# Shaping a Minibinder for the Antirepressor AbbA

Target, the bacterial antirepressor AbbA: MELSETDERILLENILDVARLDEEVRGLLAHFQTASDEELAELKQQIKAIESLRAQYRANLDYFGKR

Starting binder, 78 residues: SPRQKKRIAKRIGNKLIKIAKEALEKNGGDDDAVEAVAEIEKSAKSVMDNAENFGSIGELIDALASVAKLVVSFLASL

The two are predicted to dock like this:
């Protein structure tokens, strides 16, 4: 079945959200150079949360790709 | 289907180009910003021109995701 216009909008939003989350991780990784031990723990927790959210959006893209 | 691949590539690719061009227009840009948008447009059009050659919708989506990374990186640079 072909994608509807609504499905295309959701696909675009998920593509952009993955890219935004990747950019956010890149920004957090830049802080590792100067982070204290306490700051590193918080940064790692933040990155873990972002990666979990990214996996959800990535799964949506995989669903569209299998159709 | 090749028709579905072409439709997806055209619609999403053109929206990615539009996002970049609108950001350039609103924020103004030096020669580097203009060149970044040109690279985004070239990359998106390459995906659109080759849409039917992707082996699956998933491979096409991955190619569009690579263009989206260029767009988001450009927006972050503004």
């Amino acid at each position: 079945m072909e994608l509807s216009e609504t499905d295309e909008r959701i696909l675009l939003e998920n593509i952009l959200d993955v890219a935004r989350l990747d950019e956010e991780v890149r920004g957090l990784l830049a802080h590792f150079q100067t982070a204290s031990d306490e700051e590193l723990a918080e940064l790692k927790q933040q990155i873990k949360a972002i990666e979990s959210l990214r996996a959800q959006y990535r799964a949506n893209l995989d669903y569209f790709g299998k159709r | 289907s090749p028709r579905q691949k072409k439709r997806i590539a055209k619609r999403i690719g053109n929206k990615l180009i539009k996002i970049a061009k609108e950001a350039l227009e609103k924020n103004g840009g030096d020669d580097d910003a203009v060149e970044a948008v040109a690279e985004i447009e070239k990359s998106a059009k390459s995906v659109m021109d080759n849409a039917e050659n992707f082996g699956s919708i998933g491979e096409l989506i991955d190619a569009l995701a690579s263009v989206a990374k260029l767009v988001v990186s450009f927006l972050a640079s503004l």

The site combines a largely nonpolar helical surface (target L11, L12, I15, L16, V18, A19, L61, F64) with charged neighbors (target E8, R20, D22, E23, R58) and the N-terminal loop (target M1 to S4). The binder meets it with helices 1 and 3. All structures and outcomes here come from computational prediction of the interface, not from measurement.

Each design is built on the best so far, called the reference. Residues belong to the binder unless marked as the target's.

## Design 1: G58Y and A68M

With G58Y and A68M, the prediction is far worse than for the starting reference. In helix 3, G58 grazes target G65, while A68 grazes target I15, L16 and A19. The variant has no reliable pose, so crowding by either larger side chain is only a possibility.

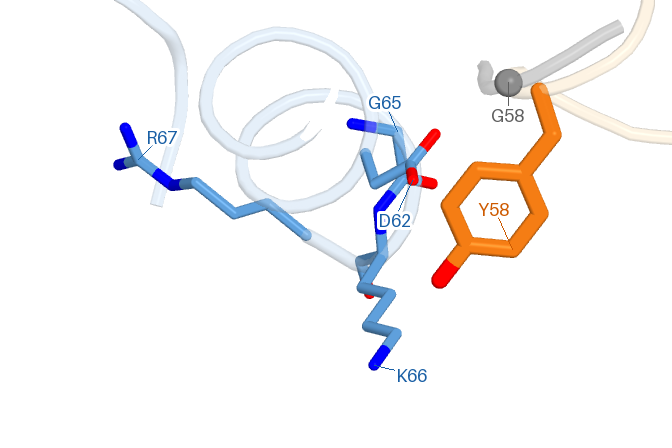
G58Y, overlaid on the reference pose near target D62 and G65, with the old side chain gray, the new one orange and target residues blue. These views use one predicted model apiece and draw its polar contacts as dashes; only those that persist from model to model count as bonds in the text.

## Design 2: Q4Y and I57V

Against the target, the Q4Y and I57V variant is predicted to perform far better than the reference. In helix 1, Q4 only brushes the target's N-terminus, whereas Y4 packs on target M1 and L3, plausible partners for an aromatic ring. In helix 3, V57 keeps isoleucine's contact with target G65.

Nearby, R7 gains packing on target L3 and R11 hydrogen-bonds to that residue's backbone, although R7 loses its salt bridge to target E8 and I12 leaves target I15. Both edits carry forward in the new reference.

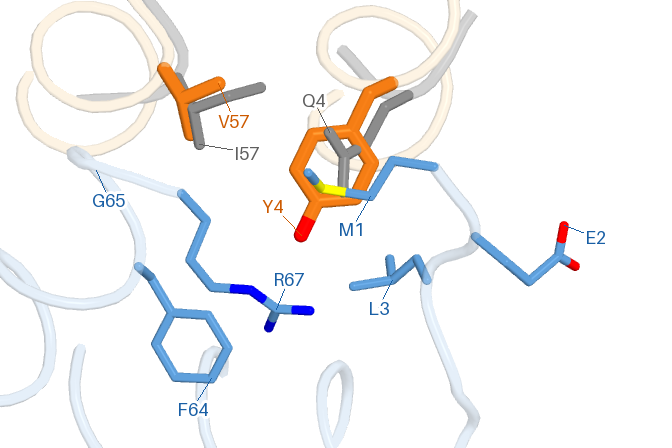
Q4Y and I57V with target M1, L3 and G65.

## Design 3: Y4F and D62S

Calculations indicate that Y4F with D62S strongly disfavors complex formation. F4 still packs on the target's N-terminus, but S62 in helix 3 cannot replace the salt bridge from D62 to target R58. I8 also loses target L3. The missing charge pair is a plausible cause, though neither edit is tested alone.

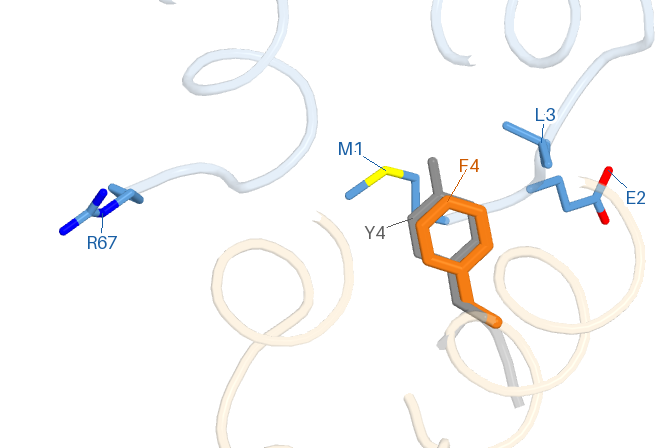
Y4F beside target M1, E2 and L3.

## Design 4: Y4S

Once Y4S is made, the binder is expected to grip more loosely than the reference. Serine touches target M1 and hydrogen-bonds to its backbone, but position 4 no longer packs on target L3. R7's packing and R11's hydrogen bond to that leucine also vanish, suggesting that the ring helps hold the loop in place.

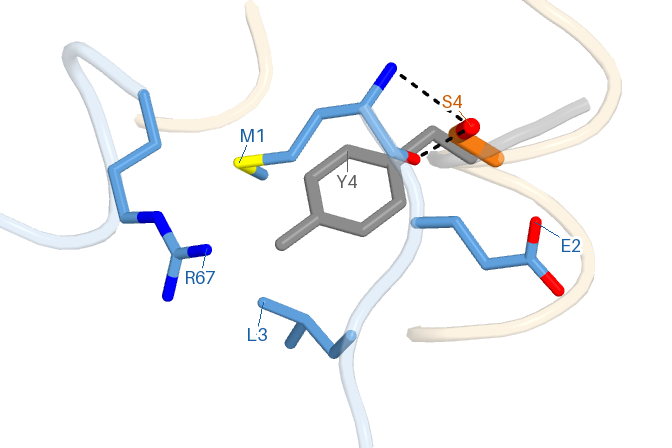
Y4S beside target M1 and L3.

## Design 5: V57E

Relative to the reference, V57E is predicted to be far worse. Valine rests on target G65, and the glutamate variant finds no dependable pose. Glycine offers no side chain to pair with a charge, which may explain why a nonpolar residue suits this spot.

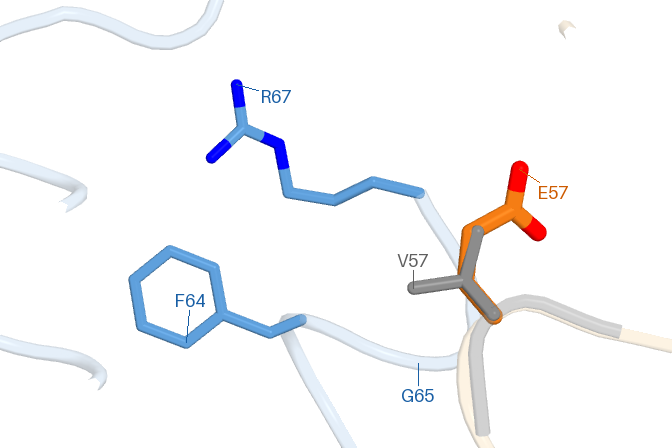
V57E, overlaid on the reference pose near target F64 and G65.

## Design 6: I61Y

The I61Y variant performs far worse than the reference in the model. I61, in helix 3, nestles among target L11, I15, L61 and F64. With tyrosine the pose is uncertain; its rigid, polar-tipped ring probably fits this nonpolar pocket poorly.

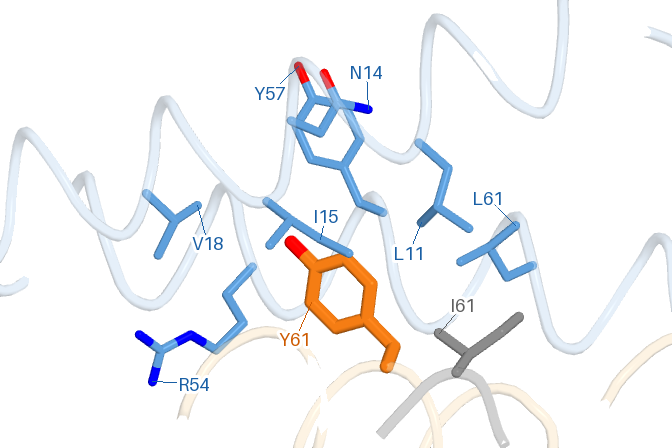
I61Y among target L11, I15 and L61.

## Design 7: A68I

The calculations weigh heavily against complex formation with A68I. In the reference, alanine already packs on target I15. No trustworthy pose emerges with isoleucine, suggesting that there is little room for more than a methyl group.

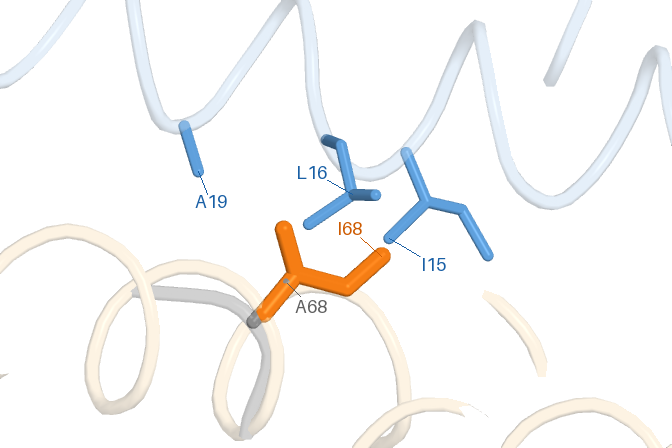
A68I, overlaid on the reference pose near target I15, L16 and A19.

## Design 8: I61L and S73K

With I61L and S73K, the predicted grip is much looser. Leucine keeps target L11 and F64 but loses target I15 and L61. Farther along helix 3, S73 skims target E23 and R26, while K73 finds no lasting partner, and A76 loses target E23. Side-chain branching may matter at position 61, though the lysine could share responsibility.

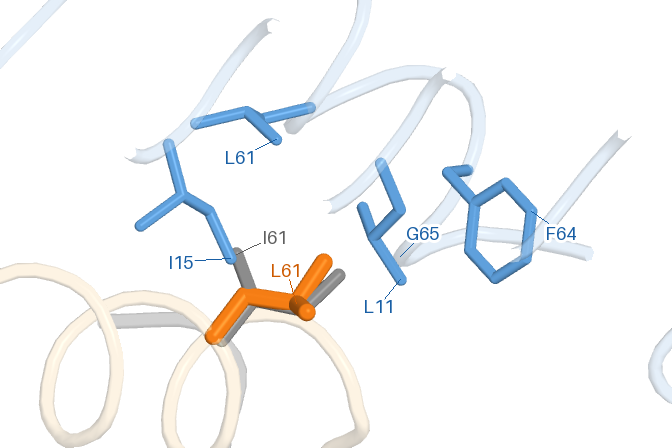
I61L among target L11, I15, L61 and F64.

## Design 9: R7W, I61W and V72L

Together, R7W, I61W and V72L give a far worse prediction than the reference. They enlarge or reshape the side chains facing target L3, the pocket around target L11, and target A19, R20 and E23, respectively. Without a credible pose, their effects cannot be separated.

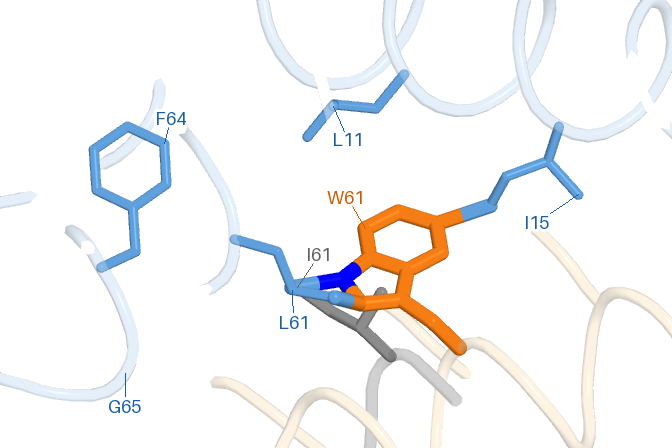
I61W with target L11, I15, L61 and F64.

## Design 10: I61F and V72I

Against the target, the I61F and V72I variant is expected to perform far worse, and its placement is unresolved. Phenylalanine lacks tyrosine's hydroxyl, hinting that ring bulk itself troubles the pocket. However, the larger I72 could also disturb valine's fit against target A19, R20 and E23.

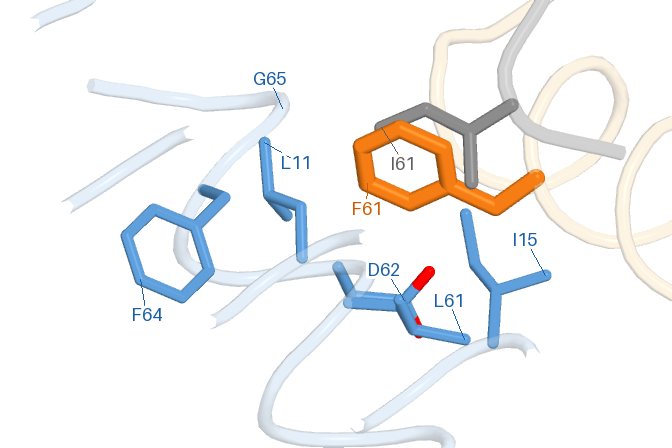
I61F with target L11, I15, L61 and F64.

## Design 11: K15Y, L16V and V72Q

Calculations indicate that K15Y, L16V and V72Q together strongly disfavor binding. In helix 1, K15 lies on target L12, and L16 on target L12 and L16. Valine shortens that reach, while glutamine makes the packing site at 72 polar. No reliable pose shows which matters.

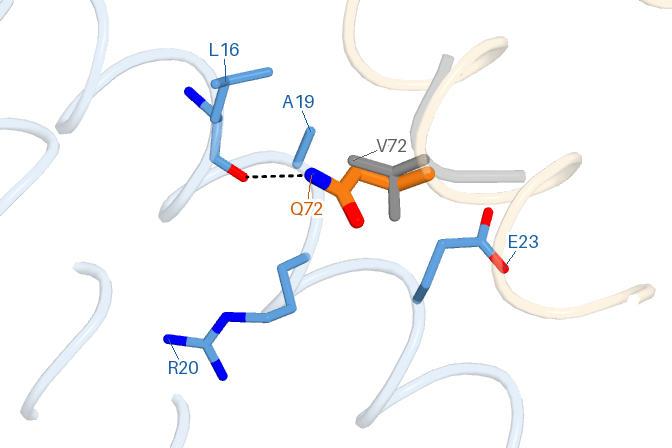
V72Q near target A19, R20 and E23.

## Design 12: Y4I, G58E and K69S

Once Y4I, G58E and K69S are made, the modelled grip is far weaker. I4 packs on target M1 but misses target L3. E58 brings a negative charge close to target D62, and S69 in helix 3 gives up lysine's salt bridge to target D22. R11's backbone hydrogen bond and I61's contact with target F64 also disappear. Poorer packing and charge matching may both contribute.

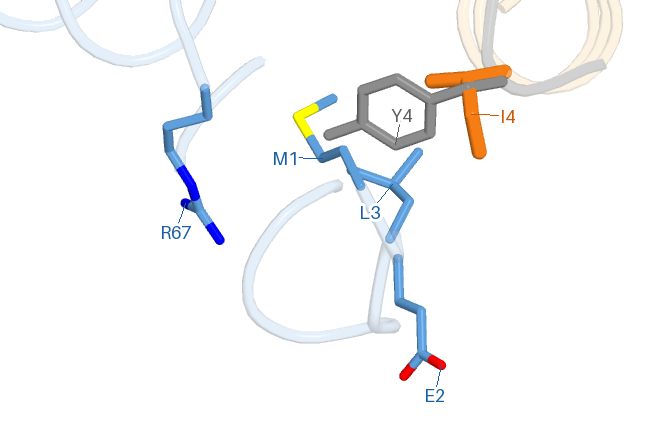
Y4I beside target M1 and L3.

## Design 13: A76L

Compared with the reference, A76L is predicted to be worse. Near the end of helix 3, alanine and leucine both pack on target E23, and K69 gains packing on target D22. These contacts do not explain the decline.

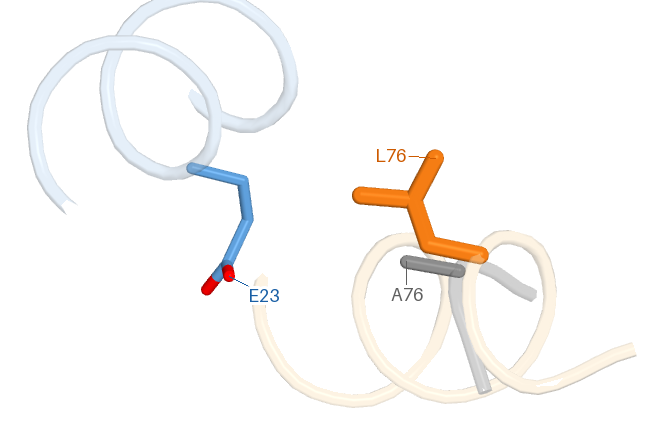
A76L beside target E23.

## Design 14: K15F and V72L

The K15F and V72L variant performs far worse in the model, with no settled pose. It replaces the flexible lysine on target L12 with a ring and lengthens the side chain facing target A19. Either change could spoil the fit.

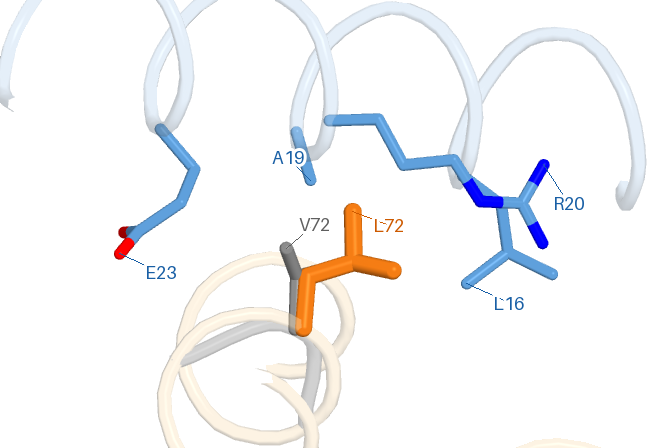
V72L, overlaid on the reference pose near target A19, R20 and E23.

## Design 15: R7Q

Calculations indicate that R7Q favors complex formation. Arginine in the reference packs on target L3; glutamine keeps that packing and hydrogen-bonds to target E2 and the backbone of target L3. A shorter amide that both donates and accepts hydrogen bonds appears well suited to this loop. This design becomes the reference.

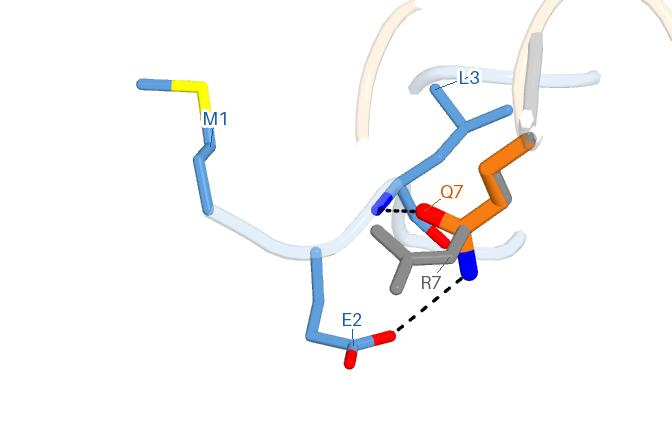
R7Q with target M1, E2 and L3.

## Design 16: L16P, L64W and A76R

With L16P, L64W and A76R, the expected grip is far looser, and no convincing pose forms. Proline may distort helix 1 where it meets target L12 and L16. Tryptophan adds bulk where L64 in helix 3 grazes target I15. Arginine could pair with target E23, but any benefit is invisible here.

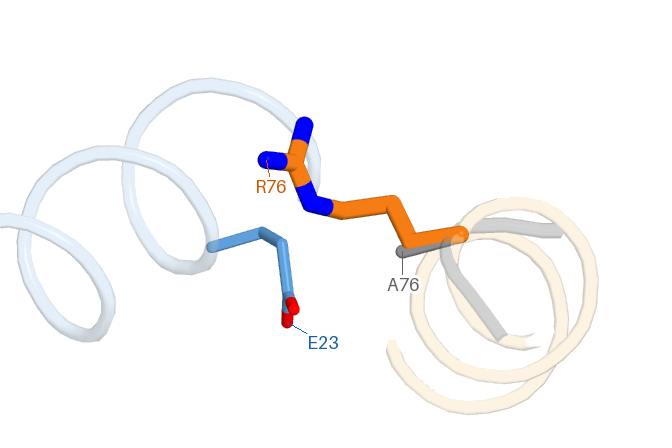
A76R, overlaid on the reference pose beside target E23.

## Design 17: G29E, G58N and A65I

The combination of G29E, G58N and A65I is predicted to be better than the reference. Loop position 29 makes no steady target contact before or after. N58 hydrogen-bonds to target R58, where glycine only grazed target G65. In helix 3, A65 barely reaches target I15, whereas I65 packs on target I15 and V18, apparently filling spare space.

I8 gains target L11 and L64 gains target I15, while Y4 loses target E2, I61 loses target F64, and K69 loses its salt bridge to target D22. No edit can be credited alone, and all three carry forward.

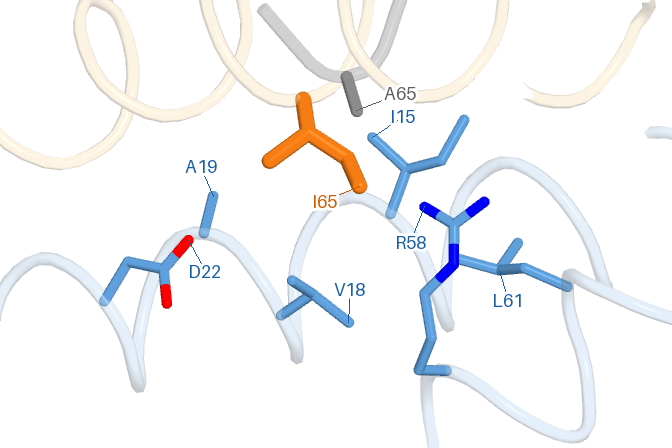
A65I with target I15, V18 and A19.

## The resulting binder

Design 17 is the best overall, carrying Q4Y, R7Q, G29E, I57V, G58N and A65I. It is predicted to be far better than the start, with a confidently modelled interface.

Final sequence: SPRYKKQIAKRIGNKLIKIAKEALEKNGEDDDAVEAVAEIEKSAKSVMDNAENFGSVNELIDALISVAKLVVSFLASL

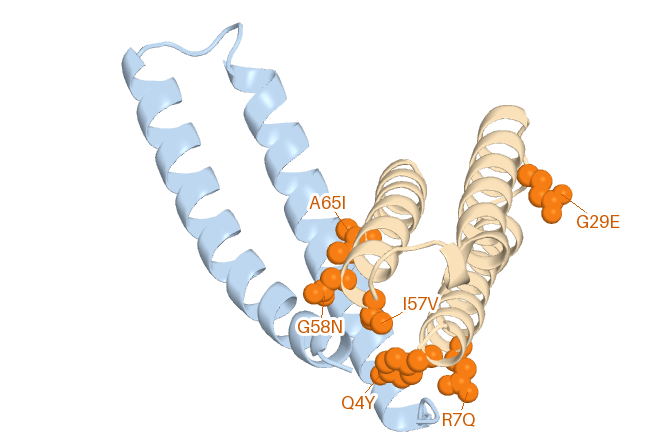
The final complex, with the target pale blue, the binder pale orange and side chains that differ from the start as orange spheres.

## What AbbA wants from a binder

In helix 1, the predictions favor tyrosine at 4 and glutamine at 7, which pack on and hydrogen-bond to the target's N-terminal loop. I8, I12 and L16 cover the target's leucines, while R11 and K15 pair with target E8.

In helix 3, they favor closely fitted aliphatic side chains: valine at 57, isoleucine at 61, and alanine at 68 and 76. The best design also keeps L64 and V72, adds I65, and meets target R58 with N58 and D62, although these choices are never tested singly.

The predictions argue against serine at 4, glutamate at 57, rings at 61 and extra bulk at 68 or 76. Replacing V72 also fares poorly, though always alongside other edits. Added size appears useful only where the target leaves room for it.